Q: The target is a toxin from Novosphingobium, possibly a single domain of it: MRVLEFSRAAVADLARIWRYSSANWGAQQADCYARELRYACRQLADGRKIGRMTIAQDGMFKLRSGAHMIYYRMTTKQVTVIRVLHAKQDVDRHL
The starting antibody Fv, numbered sequentially along its heavy (H:) and light (L:) chains, is: VH: QVQLQQSGAELVRPGTSVKISCKASGYSFSRYFMGWVKQRPGHGLEWIGDILPSVGTANYNEKFKGKATLTADTSSSTAYMQLSSLTSEDSAVYFCATTRNRNSYWGQGTTLTVSS VL: DIQMTQSSSSFSVSLGDRTTITCKASEDILDALAWFQQKPGNAPRLLISGASHLATGVPSRFSGSGSGKDYTLSITSLQTEDVATYYCQQNLFSLFTFGGGTKLEIK

The two are predicted to dock like this:
Amino acid sequence: MRVLEFSRAAVADLARIWRYSSANWGAQQADCYARELRYACRQLADGRKIGRMTIAQDGMFKLRSGAHMIYYRMTTKQVTVIRVLHAKQDVDRHL
Amino acid sequence: QVQLQQSGAELVRPGTSVKISCKASGYSFSRYFMGWVKQRPGHGLEWIGDILPSVGTANYNEKFKGKATLTADTSSSTAYMQLSSLTSEDSAVYFCATTRNRNSYWGQGTTLTVSS
Amino acid sequence: DIQMTQSSSSFSVSLGDRTTITCKASEDILDALAWFQQKPGNAPRLLISGASHLATGVPSRFSGSGSGKDYTLSITSLQTEDVATYYCQQNLFSLFTFGGGTKLEIK
């Protein structure tokens, strides 16, 4: 089982997702969605899910969760979530 | 109850800098973005940027990069905006604002006048 | 950046009338749209979030509709306290933008 870590940018991404979700659809729905995103990250660290290699950068993987894409790097000991971006965002401008 | 209290009006000379404060109470300051908005007389609202106090990460409207610097002090629950190299175009009312759970909370505004 | 356009800068309307204010986004904003009311000397007040959700304490004569790029704020039975400037705002992603504002006046 790998250690799960989040970059500073990923922490801000998750907080931003919660902000617009709660502003537009309410805190209860935003909390539920945020838990789904965090659970998907845990599944990557536990080896229960494996993302696809992204063409944007070497060694970067991605996994779809809801309306968002989780971008991460992986070693034998660790999963590091680099960004969590909306699926409609331009990946090259934000990675 | 959520309250955002901004520092008072400023009258400053061109070419100087100013730092406007926004003291928050009634919620967990460090966990929510604090945003900043500019309003010039007879003009609309412009989003300057925001900051997440727990991480210290700021995001800026491209138009305000190099003009505005956003910081936060979690120990005092206070957000700051520094405006540099002031010109008459920076004369405006500036608001801090935060959004929680389909509600929006705004400071009272800080009037900045840049006069030679 | 996502541009927000309010085509009318002002309207003159009669008390008790229905009026609408439109807002157009340069791209699909996925209903991440808010409407604000601002009176002179005051901070903006949230009226509508998520394109159609009425904020707490806002009278039911206000409503929001639309999707994609095209959004509308409606005020039925206009009251004197509704004289203000109204702004739309997109709040999708990390960079927010406001429309230019629409001022409502009483005939």
């Amino acid at each position: 089982m790998r250690v799960l870590e989040f970059s500073r940018a990923a922490v801000a991404d998750l907080a931003r997702i919660w902000r617009y979700s709660s502003a537009n659809w309410g805190a209860q729905q935003a909390d539920c969605y945020a838990r789904e995103l965090r659970y998907a990250c845990r599944q990557l660290a536990d080896g229960r899910k494996i993302g696809r290699m992204t063409i944007a950068q070497d060694g970067m993987f991605k996994l779809r969760s809801g309306a968002h894409m989780i971008y991460y790097r992986m070693t034998t000991k660790q999963v590091t979530v680099i960004r969590v971006l909306h699926a409609k965002q331009d990946v090259d401008r934000h990675l | 109850q959520v309250q955002l209290q901004q520092s008072g009006a400023e009258l400053v000379r061109p070419g100087t800098s100013v730092k406007i404060s926004c003291k928050a109470s009634g919620y967990s300051f460090s966990r929510y973005f604090m945003g900043w908005v500019k309003q010039r007389p007879g003009h609309g609202l412009e989003w300057i940027g925001d900051i997440l106090p727990s991480v210290g990460t700021a995001n800026y409207n491209e138009k305000f990069k190099g003009k505005a610097t956003l910081t936060a002090d979690t120990s005092s629950s206070t957000a700051y905006m520094q405006l540099s190299s002031l010109t008459s175009e920076d004369s405006a009312v500036y608001f801090c604002a935060t959004t929680r759970n389909r509600n929006s909370y705004w400071g009272q505004g800080t009037t900045l006048t840049v006069s030679s | 950046d996502i541009q927000m356009t309010q085509s009318s800068s002002s309207f003159s309307v009669s008390l008790g009338d229905r009026t609408t204010i439109t807002c157009k986004a340069s791209e699909d904003i996925l209903d991440a749209l808010a409407w604000f009311q601002q009176k002179p000397g005051n901070a903006p007040r949230l009226l509508i979030s998520g394109a159609s959700h009425l904020a707490t304490g806002v009278p039911s004569r206000f409503s929001g509709s639309g999707s994609g790029k095209d959004y509308t704020l409606s005020i039925t039975s206009l009251q004197t306290e509704d004289v203000a400037t109204y702004y739309c705002q997109q709040n999708l992603f990390s960079l927010f933008t406001f429309g230019g504002g629409t001022k409502l006046e009483i005939k």

A: Every structure and binding outcome here comes from computation rather than measurement.

Q: With target residues left unprefixed, what does L:N91R + L:F93P + L:F96S do?

A: It is predicted to be harmful. Originally, L:N91 hydrogen-bonds to N24, L:F93 rests against H86 and Q89, and L:F96 against R19. The variant cannot be placed reliably, so its contacts are unknown, but losing both aromatic rings plausibly costs contact surface.

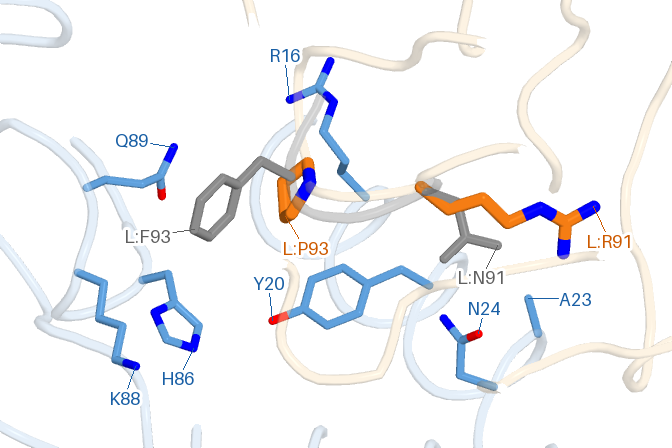
L:F93P and L:N91R are overlaid on the earlier pose near N24, H86 and Q89, with old side chains gray, new ones orange and target residues blue. Throughout, dashed lines are the polar contacts of just the one model drawn; the text goes by what most predictions agree on, which may be fewer bonds.

Q: What about H:F33W + H:L52R?

A: It scores below the start, with no dependable pose. H:F33 lies against A15, R16 and R19, and H:L52 against A12 and A15. Tryptophan may crowd this helix face, and arginine brings positive charge to an arginine-rich area.

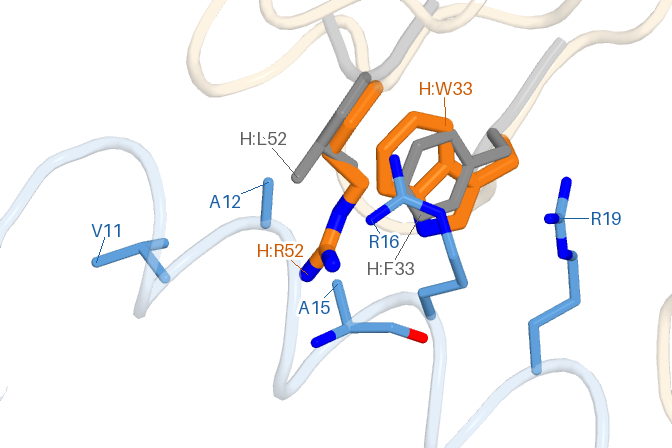
H:F33W and H:L52R are overlaid near A12, A15, R16 and R19.

Q: And H:N101M + L:S49I + L:F93Y + L:S94D?

A: A predicted loss, with uncertain placement. H:N101 and L:S49 hydrogen-bond to the backbone of A27 and A23 respectively, which nonpolar side chains cannot do. The contacts of L:F93 and of L:S94, beside R16, may change too.

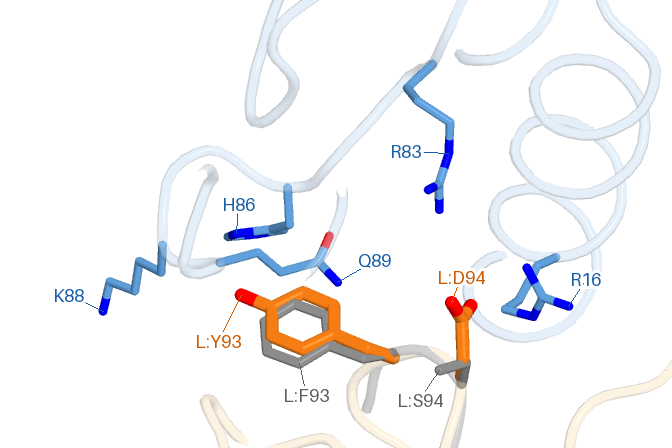
L:F93Y and L:S94D are overlaid near R16, H86 and Q89.

Q: How does H:F33L + H:T57I + L:L30H + L:F93W fare?

A: It scores below the start and finds no trustworthy pose. H:T57 touches A12, while L:L30 only grazes W25, H86 and K88. Shrinking H:F33 or enlarging L:F93 could spoil the fit, but neither is isolated.

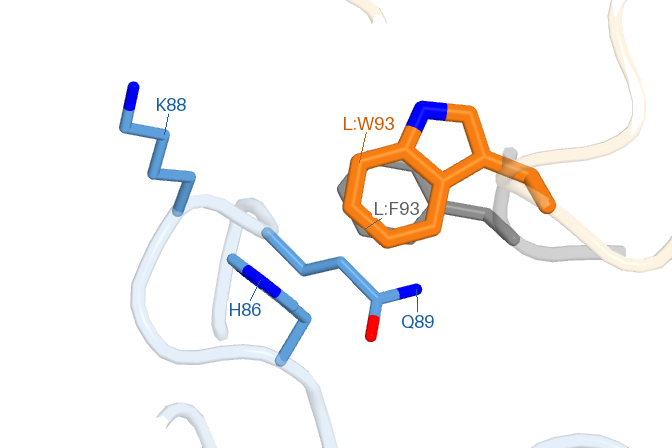
L:F93W is overlaid near H86, K88 and Q89.

Q: What happens with H:F33V + H:D50S + L:S49R?

A: This is predicted to be harmful, and its placement is unresolved. R19 would lose both its salt bridge to H:D50 and the neighboring H:F33 ring. Arginine may also be too long for the gap between L:S49 and A23.

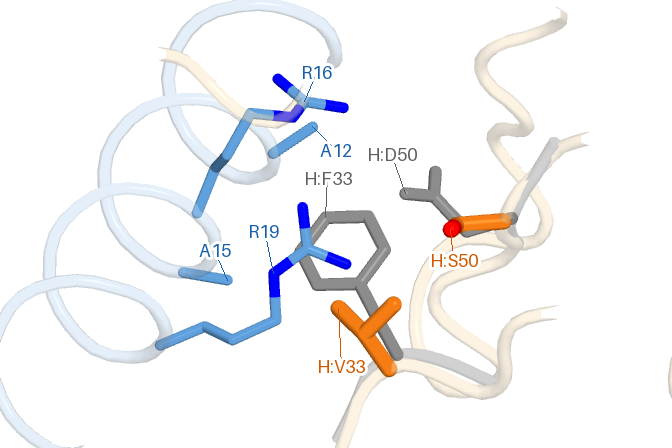
H:F33V and H:D50S are overlaid near A15, R16 and R19.

Q: And L:L33V + L:S94D?

A: It scores below the start, without a reliable pose. L:L33 only brushes N24, and an acid might seem suited to R16, which L:S94 touches. The contacts do not explain this result.

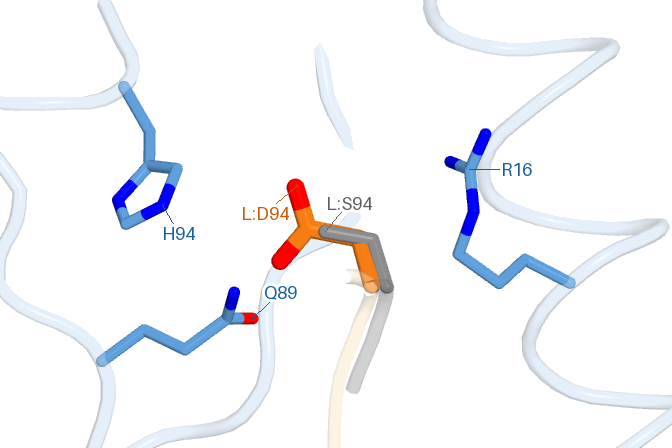
L:S94D is overlaid near R16, Q89 and H94.

Q: What does H:D50S + H:L52E do?

A: It gives a predicted loss and no settled pose. Serine cannot keep the salt bridge to R19, and glutamate probably suits the nonpolar A12 and A15 less well than leucine.

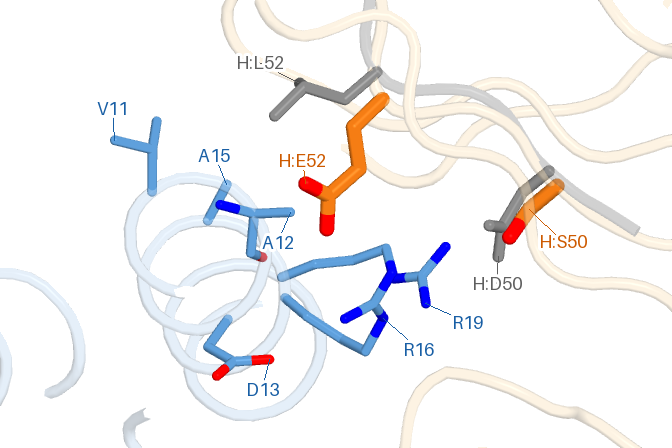
H:L52E and H:D50S are overlaid near A12, A15 and R19.

Q: What about H:Y32H + L:D31G + L:S49D?

A: It is predicted to be harmful, with doubtful placement. H:Y32 leans on W18, and L:D31 skims N24. Aspartate at L:49 could be repelled by the A23 carbonyl, if that is the serine's hydrogen-bond partner.

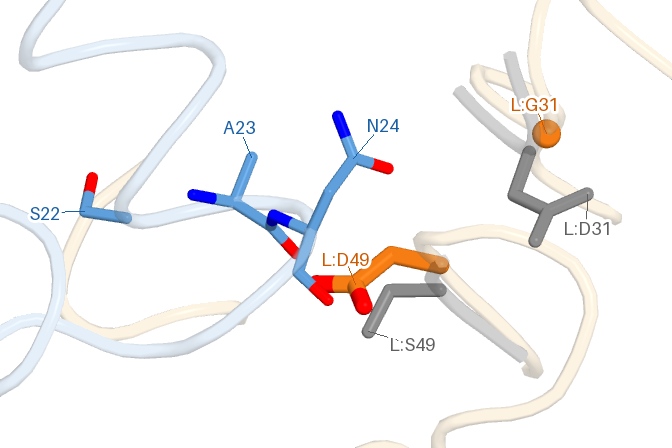
L:S49D and L:D31G are overlaid near A23 and N24.

Q: And H:F33D + H:D50E + H:R102S + L:F96E?

A: This scores below the start and cannot be positioned reliably. Clustered acids may repel each other and poorly replace the rings around R19. Serine also lacks the reach of H:R102, which runs along A23, W25 and G26 and hydrogen-bonds to the backbone of N24 and W25.

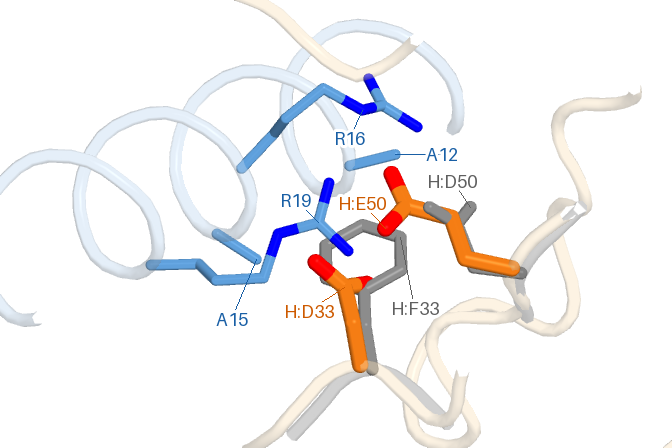
H:F33D and H:D50E are overlaid near A15, R16 and R19.

Q: How does H:N101I + L:D31H fare?

A: A predicted loss, with the pose undetermined. L:D31 has little contact to lose. Isoleucine, like methionine earlier, cannot make the side-chain hydrogen bond to A27, which suggests that H:101 prefers a polar residue.

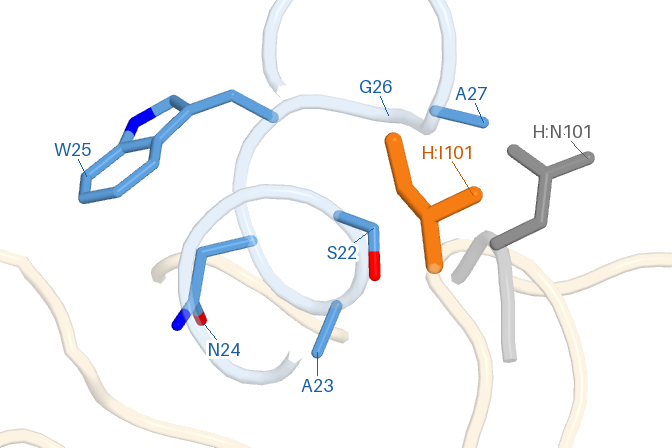
H:N101I is overlaid near S22, G26 and A27.

Q: What happens with H:Y32Q + H:R100F + L:S94E?

A: It brings a large predicted gain and becomes the current lead. H:R100 had no consistent contact, whereas phenylalanine settles against W18, apparently taking over from H:Y32, whose glutamine replacement only grazes it. L:E94 keeps the R16 contact and adds a complementary charge. H:N101 also gains a backbone-to-backbone hydrogen bond with S22, and H:R102 now lies against N24. No replacement can be credited alone.

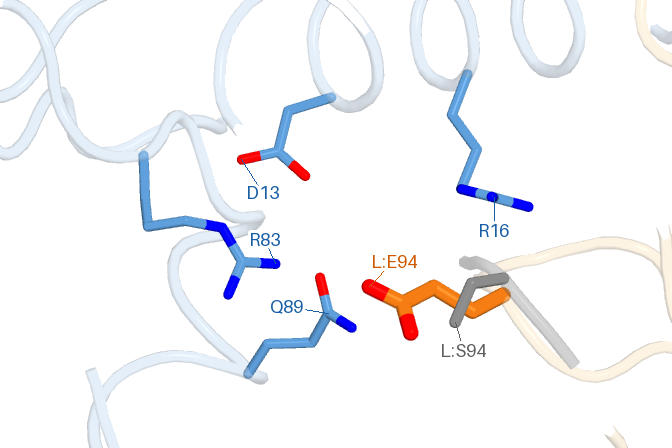
L:S94E is shown with D13, R16, R83 and Q89.

Q: On that lead, what does L:D28E + L:L33P + L:S49V + L:F93R do?

A: It scores far below the current lead and has no credible pose. In the lead, L:D28, L:L33 and L:S49 touch K88, N24 and A23 only lightly. Proline may distort its loop, while arginine at L:93 trades the ring against H86 and Q89 for a positive charge near K88.

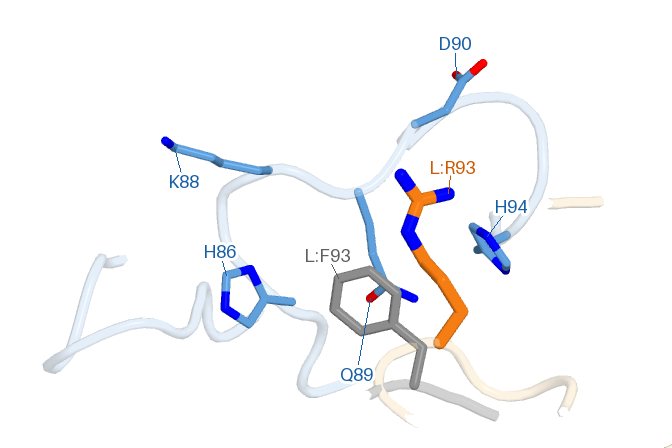
L:F93R is shown with H86, K88 and Q89.

Q: And H:V55I + H:G56S + H:T99V + H:N101D?

A: It is predicted to be helpful and is carried forward. H:I55 keeps its backbone hydrogen bond to R8 and touches V11 and A12, while H:L52 loses A12. H:S56 has no lasting contact here, where glycine grazed R8. H:V99 offers A23 a fully nonpolar partner, and H:D101 preserves the hydrogen bonds to S22 and A27. Better nonpolar fit is a possible explanation.

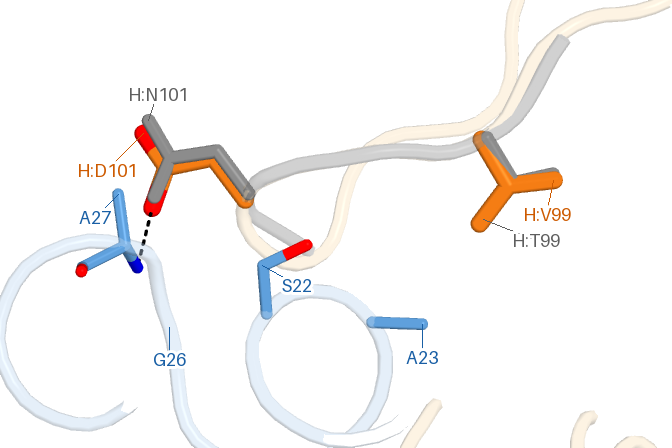
H:N101D and H:T99V are shown with S22, A23, G26 and A27.

Q: What about H:S104Y + L:G50N?

A: It scores above the current lead and takes its place. L:G50 made a backbone hydrogen bond to N24; asparagine instead nestles against N24 and W25, perhaps filling empty space. H:V99 gains contact with R19, while L:E94 loses a hydrogen bond to the target's H94. Neither residue at H:104 consistently touches the target, though an indirect effect is possible.

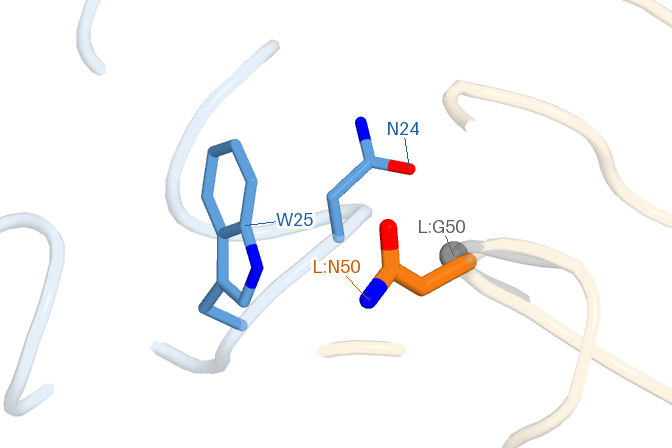
L:G50N is shown with N24 and W25.

Q: How does H:L52W + H:R102M + L:D28G + L:N50Y fare?

A: A large predicted loss, with no reliable placement. Glycine removes the current lead's salt bridge from L:D28 to K88, and methionine cannot copy the H:R102 side-chain hydrogen bond to the W25 backbone. The larger rings may crowd A15 at H:52, and N24 and W25 at L:50.

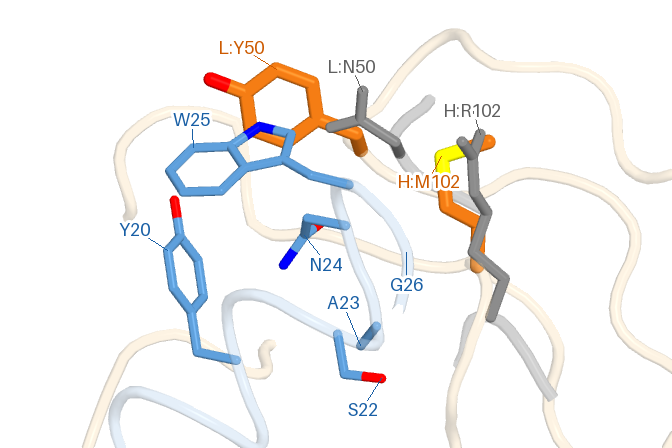
H:R102M and L:N50Y are shown with S22, N24, W25 and G26.

Q: What does H:F100L + L:F93Y + L:F96K do?

A: It scores far below the current lead, and the pose shifts. H:L100 leaves W18 and just brushes A23. L:Y93 moves from H86 and Q89 to A67 and K88, hydrogen-bonding to Y20 and R64. L:K96 leaves R19, possibly through charge repulsion, to touch Y20 and hydrogen-bond to N24. The new contacts apparently cannot offset the losses, which include the H:D50 salt bridge to R19 and the hold of H:F33 and H:L52 on A15.

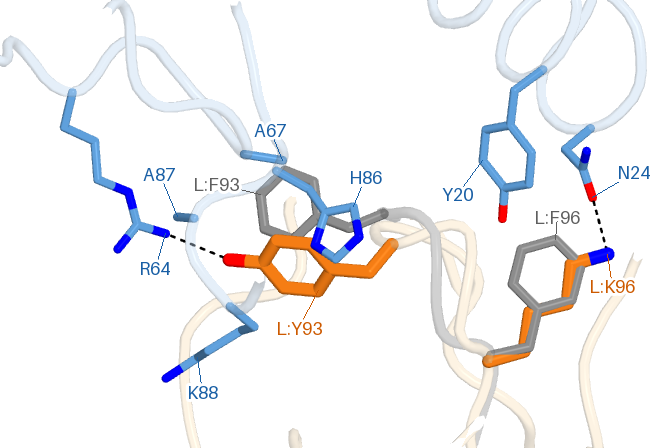
L:F93Y and L:F96K are shown near Y20, N24, R64 and K88, with the old binder laid onto the new pose.

Q: Which design is best overall?

A: The one carrying H:Y32Q + H:V55I + H:G56S + H:T99V + H:R100F + H:N101D + H:S104Y + L:G50N + L:S94E. It scores far above the start, with a confidently predicted interface: VH: QVQLQQSGAELVRPGTSVKISCKASGYSFSRQFMGWVKQRPGHGLEWIGDILPSISTANYNEKFKGKATLTADTSSSTAYMQLSSLTSEDSAVYFCATVFDRNYYWGQGTTLTVSS VL: DIQMTQSSSSFSVSLGDRTTITCKASEDILDALAWFQQKPGNAPRLLISNASHLATGVPSRFSGSGSGKDYTLSITSLQTEDVATYYCQQNLFELFTFGGGTKLEIK

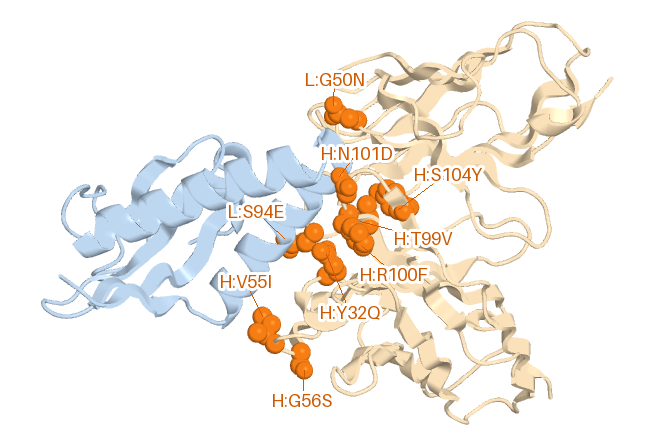
The whole final complex shows the target in pale blue, the binder in pale orange and the changed side chains as orange spheres.

Q: What does this target want from a binder?

A: The predictions favor nonpolar cover along the helix: H:I55 at V11 and A12, H:L52 at A15, H:V99 at R19 and A23, and an aromatic H:F100 at W18. They favor phenylalanines at H:33 and L:96 around R19, and at L:93 against H86 and Q89. Acids meet the target's basic residues: H:D50 pairs with R19, L:D28 with K88, and L:E94, in the final model, with R93.

Polar groups suit the stretch from S22 to A27, where H:D101 and H:R102 hydrogen-bond to the backbone, L:N91 bonds to N24 and L:N50 lies against N24 and W25. In the final model, H:55 to H:57 also hydrogen-bond to R8.

The predictions discourage replacing those phenylalanines, removing the acid at H:50, making H:101 nonpolar, or putting charge or bulk at H:52. Every variant combines replacements, so these preferences remain inferences.